Q: What surface does the binder cover on this target, the menaquinone-dependent protoporphyrinogen oxidase from Lentzea?
Target: MAEILVVYATKTGSTREIAEAIAARIRSAAHEVTVLDAADVGSVEPYKAVVLGSALYAARWRPEAVKFLKRNAPALARKPVWLFHSGPLGSDLSAQKAPSKVRELASRIGADQPTTFGGRLTPETAVGFFAKKMAQGSMAGDYRDWDAIELWANNIAEQLVAAR
Starting minibinder: QFFFSEEELKEELLAAVDFFLNYVNRTSGSGGGESYFSSDEDLVKAFKRFLKENFPELSEEEVEIFAELYRELL

A model of the two together, with the target as the first chain:
Amino acid sequence: MAEILVVYATKTGSTREIAEAIAARIRSAAHEVTVLDAADVGSVEPYKAVVLGSALYAARWRPEAVKFLKRNAPALARKPVWLFHSGPLGSDLSAQKAPSKVRELASRIGADQPTTFGGRLTPETAVGFFAKKMAQGSMAGDYRDWDAIELWANNIAEQLVAAR
Amino acid sequence: QFFFSEEELKEELLAAVDFFLNYVNRTSGSGGGESYFSSDEDLVKAFKRFLKENFPELSEEEVEIFAELYRELL
Repeated sequence: MAEILVVYATKTGSTREIAEAIAARIRSAAHEVTVLDAADVGSVEPYKAVVLGSALYAARWRPEAVKFLKRNAPALARKPVWLFHSGPLGSDLSAQKAPSKVRELASRIGADQPTTFGGRLTPETAVGFFAKKMAQGSMAGDYRDWDAIELWANNIAEQLVAAR
Repeated sequence: QFFFSEEELKEELLAAVDFFLNYVNRTSGSGGGESYFSSDEDLVKAFKRFLKENFPELSEEEVEIFAELYRELL
């Protein structure tokens, strides 16, 4: 069908919020969008296009996102696919490479390498010893550039219209 | 001194590594992460220094445990 799937894999909800914002922007361009956790996706076959985002944490993607890519690579190779990850904690972020397995799968599918968005570390969301300590220091913040995210989603929406 | 269950230790290792890599990126001015270092030995040495400087609550034994776990992760 002419439906768009946005898939997320998240540790603390930060990446889910990015995925939801991307979906909202694509919906505002009159596309039908389904948003699912990577672990909950059954088949990608009904969807015309797929967006997948994962938290990037300790230089790793979430295992459910990697499993999603492995399982669905043949079907995804026949569809437009956009990839992103979010994690870096800083105000001046550079693109960060995905792990080699993800880079290999992206190439196999014919997708560009993932776009990098910033992450979030706040006292309210920090879990565990290291995160709670670091959330009280200079790394704490919300580094998600919502304008950049919206622009990226708008570009996807425009490409989907051109493909109609 | 802190006592970590097996599950907690795995999750805490990933958190410590993530903050270390963010520290490296912020201080080096690049997004190189682990590849900023020419060897795993230099990387693990820097990780231990990061832990000692930022988490004085950790004992030397705890720092060595996290260092060995990071080495195994690499």

A: It covers a mostly hydrophobic helical patch formed by the target's F129, F130 and M134, the strand residue Y57, and loops carrying K11, A58, R60 and L89. All structures and outcomes here come from prediction, with nothing measured in an assay.

Q: With the starting design as the template, what do the mutations E12R and A16V do?

A: The modelled interaction gets much weaker, and no reliable pose emerges. The binder's E12 hydrogen-bonds to the backbone of target F129 and F130, while A16 touches F130. Arginine cannot accept such bonds, a plausible cause, though valine may contribute.

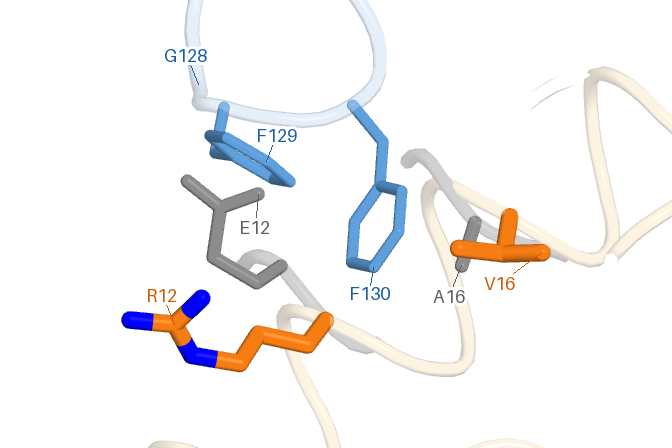
E12R and A16V near target G128, F129 and F130, with old side chains gray, new ones orange and target residues blue. The close-ups each come from a single predicted structure, whose polar contacts are dashed; the text counts only contacts that most of the models share.

Q: What about A15L with F50M?

A: This variant is predicted to bind more weakly. In the binder's first helix, L15 keeps alanine's contact with target Y57 and adds A131, but neighboring L14 loses Y57 and A58, suggesting crowding. M50 gives up a marginal contact with target M134.

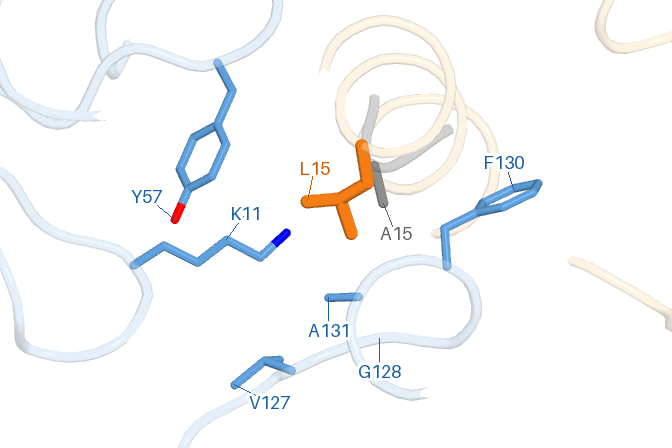
A15L among target K11, Y57, F130 and A131.

Q: And A15V with N22I?

A: The calculation disfavors the pair. V15 also reaches target A131, and binder L14 again loses Y57. I22 still lies against target L89 and M139 but cannot make asparagine's hydrogen bond to the L89 backbone. Either change could be responsible.

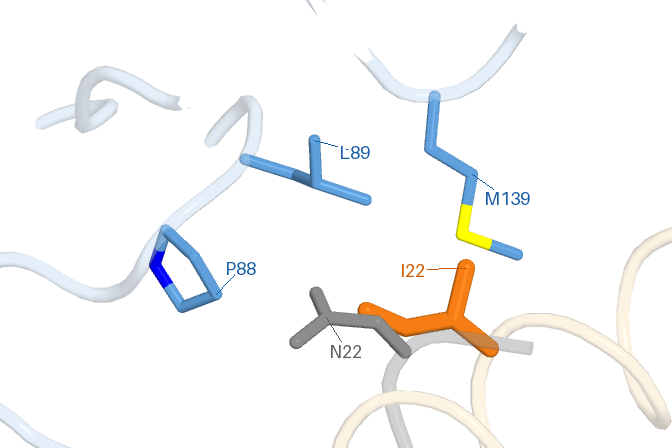
N22I beside target P88, L89 and M139.

Q: How do A16Q and F66M fare?

A: The modelled interaction gets weaker. Q16 still touches target F130, but M66, in the third helix, loses that contact, as does binder L51. The hydrophobic pocket around this ring probably loosens.

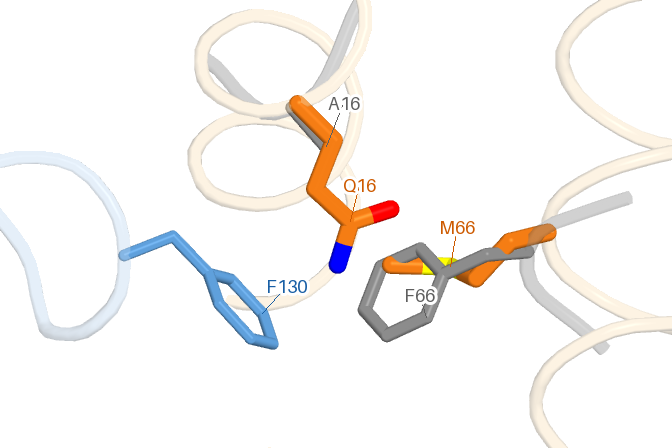
A16Q and F66M around target F130.

Q: What happens with E11R and A16M?

A: Predicted binding is essentially unchanged, so the template stays. R11 trades a salt bridge with target K11 for packing on V127 and G128. M16 maintains contact with F130, so a larger residue can fit here.

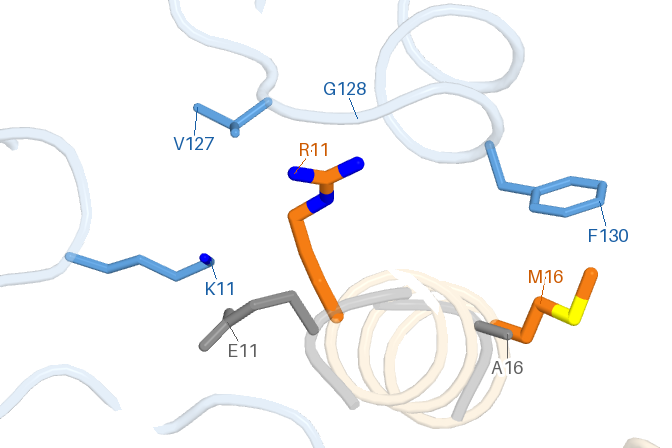
E11R and A16M with target K11, V127, G128 and F130.

Q: Suppose L14M, G31L, F55Y and L73D go in together?

A: The calculation rates them about level with the template, and none is kept. M14 shifts from target Y57 and A58 to R60, and L31 loses a faint contact with S94. Y55 retains phenylalanine's packing and adds a hydrogen bond to the target F130 backbone, while D73 swaps its backbone hydrogen bond to R60 for a salt bridge. Gains and losses may cancel.

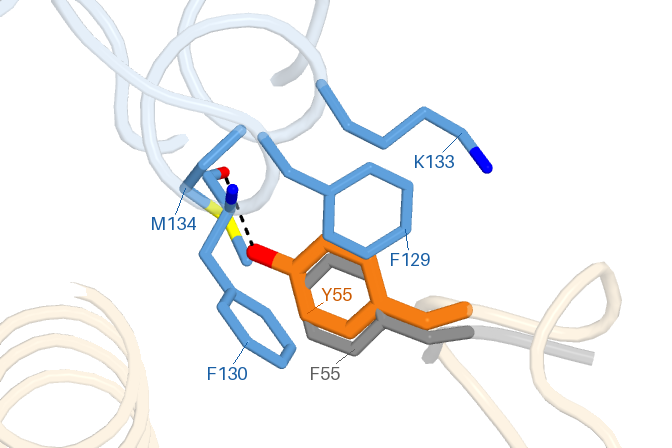
F55Y against target F129, F130, K133 and M134.

Q: What about D18E, F50L, F55E and F66Q?

A: Predicted binding is far weaker, with no dependable pose. F55 and F66 both contact target F130 in the template, so polar replacements probably undermine that pocket. Lengthening D18 could also disturb its hydrogen bond to the target A58 backbone.

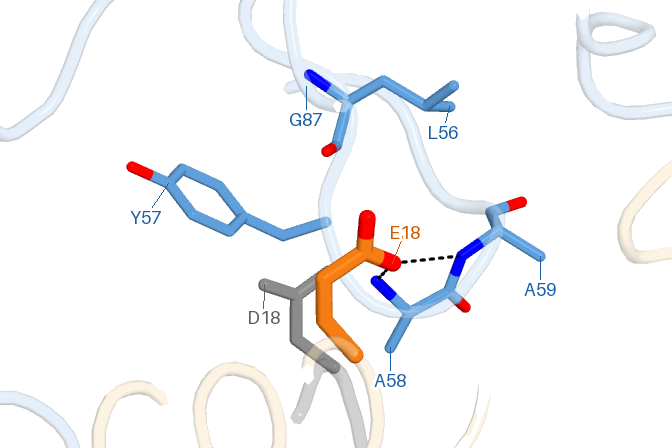
D18E near target Y57, A58 and A59.

Q: And L14E with G32N?

A: The modelled interaction gets stronger, and this variant becomes the template. Where leucine lay against target Y57 and A58, E14 keeps Y57 and forms salt bridges with K11 and R62. That charge pairing is the likelier explanation, since loop position 32 has no stable target contact before or after.

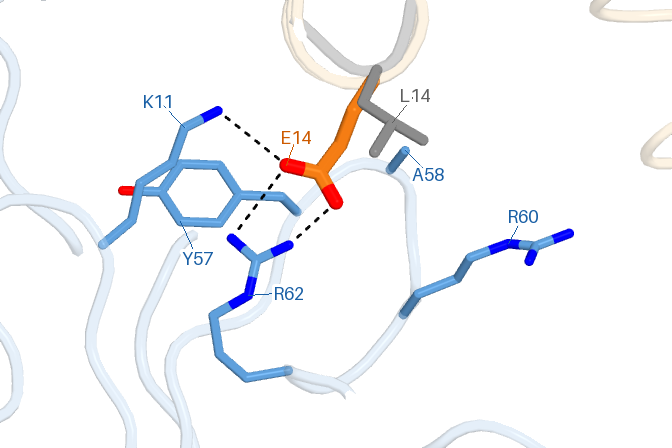
L14E among target K11, Y57, R60 and R62.

Q: What do E12K, L21T, L51E and L73I do?

A: They are heavily disfavored by the calculation, which finds no convincing pose. Lysine cannot replace E12 as a hydrogen-bond acceptor, and E51 puts a charge where leucine met target F130. L21 touched A58 and L73 only grazed R60, but the effects cannot be separated.

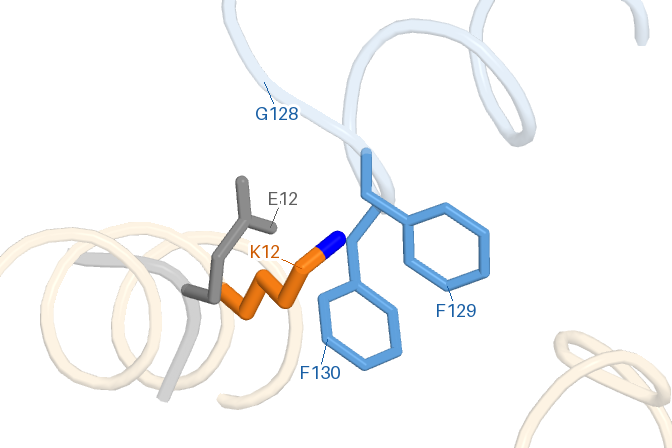
E12K near target G128, F129 and F130, with the variant laid onto the template's pose.

Q: How about F19P and L21E?

A: The modelled interaction gets much weaker, leaving no trustworthy pose. F19 fills a hydrophobic site lined by target L89, L121, F130, A131 and M134. Proline would leave much of it empty and probably distort the helix, while E21 brings charge beside target A58.

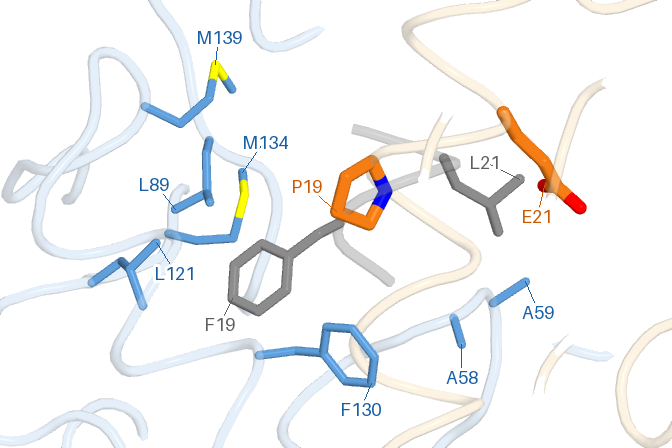
F19P and L21E with target A58, L89, L121, F130 and M134.

Q: What comes of V17I, G31Q, F55Y and L58F?

A: The variant is predicted to bind far more weakly. I17 keeps target A58, Y55 keeps its packing, and Q31 moves from S94 to hydrogen bonds with the A95 and K97 backbone. F58 retains F130 but loses F129, as does binder E57. These modest shifts do not readily explain so large a drop.

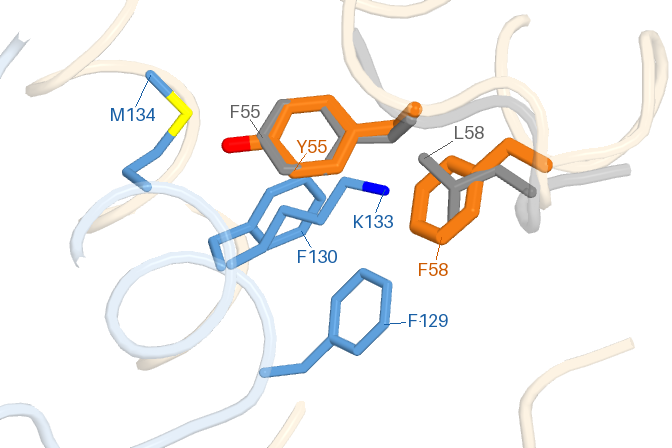
F55Y and L58F beside target F129, F130, K133 and M134.

Q: And E14D, A16Q, F19M and E57R?

A: The calculation strongly disfavors them and yields no reliable pose. The shorter D14 may miss target K11 and R62, and R57 replaces a salt bridge to K133 with likely repulsion. Q16 and M19 also alter residues touching F130, so no single cause stands out.

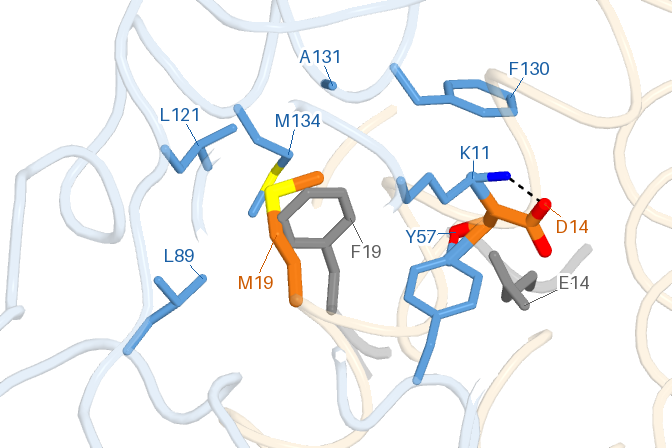
F19M and E14D with target K11, Y57, L89, F130 and M134.

Q: What about E12Q, F19H, L51F and L73E?

A: Predicted binding falls sharply, again without a credible pose. Q12 removes the charge facing the target backbone at F129 and F130, H19 brings polarity into a hydrophobic site, and F51 may crowd F130. E73 replaces a leucine that hardly reaches R60.

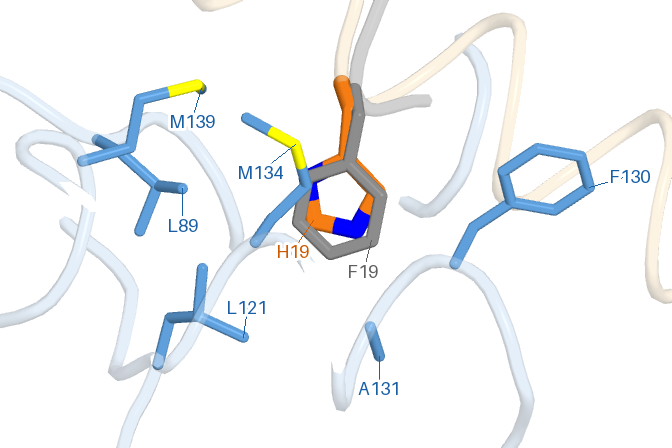
F19H among target L89, L121, F130 and M134.

Q: How do N32D and L73M compare?

A: The modelled interaction stays about the same, and neither is adopted. D32 only brushes target K97. M73 gains packing and a backbone hydrogen bond with R60, but these peripheral contacts appear to add little.

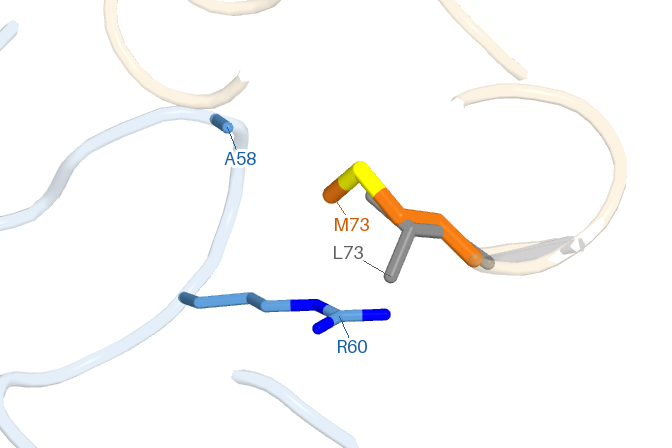
L73M near target A58 and R60.

Q: What happens with D18L and N22E?

A: This pair is predicted to bind much more weakly. Both keep some packing, but the hydrogen bonds from D18 to the target A58 backbone and from N22 to the L89 backbone disappear. Binder E14 also leaves K11 and R62 for R60, suggesting that those bonds help position the helix.

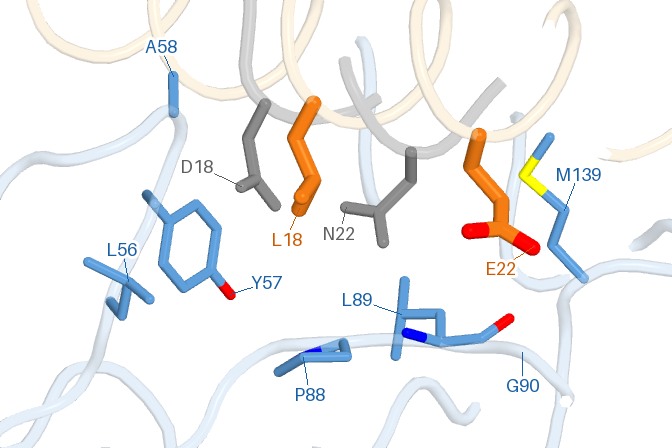
N22E and D18L with target Y57, A58, L89 and M139.

Q: And A15T, F19L, S35E and L73M?

A: The calculation favors this variant, which becomes the template. Where alanine barely reached target F130, T15 packs against F130 and A131 and hydrogen-bonds to K11, which leucine and valine cannot do. L19 covers less than phenylalanine but keeps F130 and M134. E35, previously out of contact, forms a salt bridge with target K97, and M73 makes a backbone hydrogen bond to R60. The new polar contacts may explain the gain, but none is tested alone.

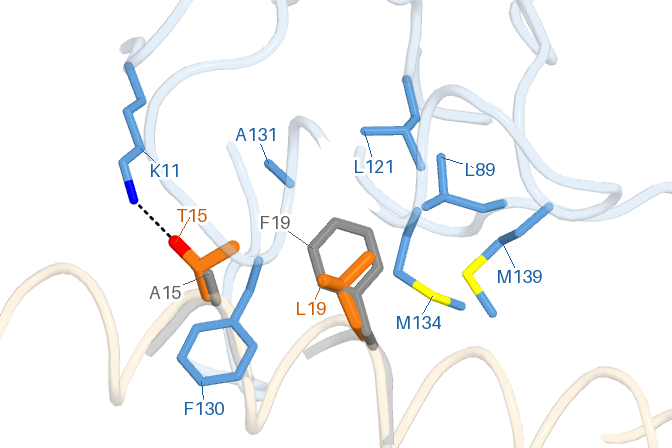
F19L and A15T among target K11, F130, A131 and M134.

Q: What do A16G and V17L do?

A: The modelled interaction gets weaker, so the template stands. G16 and L17 only skim target F130 and A58, respectively, where their predecessors packed, and binder T15 loses F130. Glycine may also destabilize the helix.

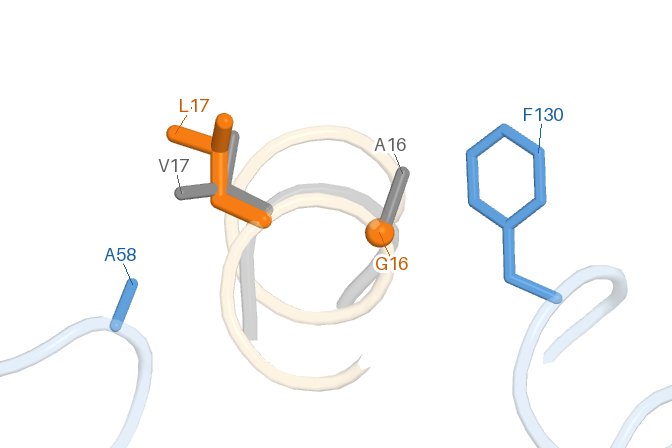
A16G and V17L beside target A58 and F130.

Q: Which design is best overall?

A: The one carrying L14E, A15T, F19L, G32N, S35E and L73M. It is predicted to bind more tightly than the start, with a confidently modelled interface.
Final minibinder: QFFFSEEELKEELETAVDLFLNYVNRTSGSGNGEEYFSSDEDLVKAFKRFLKENFPELSEEEVEIFAELYREML

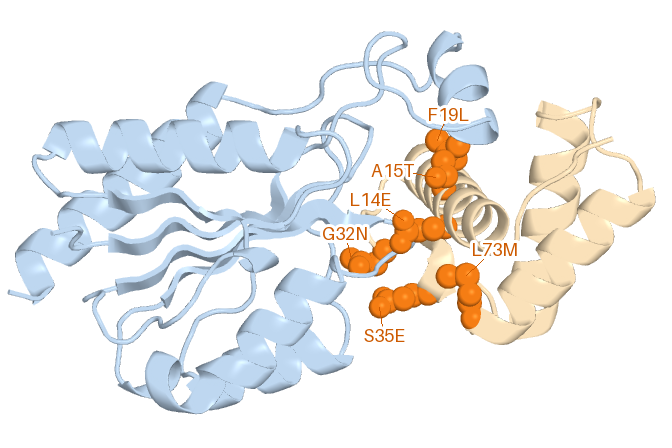
The final complex, with the target pale blue, the binder pale orange and side chains that differ from the start as orange spheres.

Q: What does this target want from a binder?

A: The predictions favor a hydrophobic pocket around target F130, built from the binder's A16, L19, L51, F55, L58 and F66, with F55 also covering F129 and M134. Beside it, they favor polar side chains that bond to the target backbone: E12 at F129 and F130, D18 at A58 and N22 at L89. The best design also offers E14 to target K11 and R62, T15 to K11 and E35 to K97, while position 73 tolerates varied chemistry.

They disfavor variants that replace E12, D18 or N22, put polar residues at 19, 51 or 66 or a charge at 55, place larger purely hydrophobic residues at 15, or bring proline or glycine into the first helix. Because the mutations come in groups, each single-position preference remains an inference.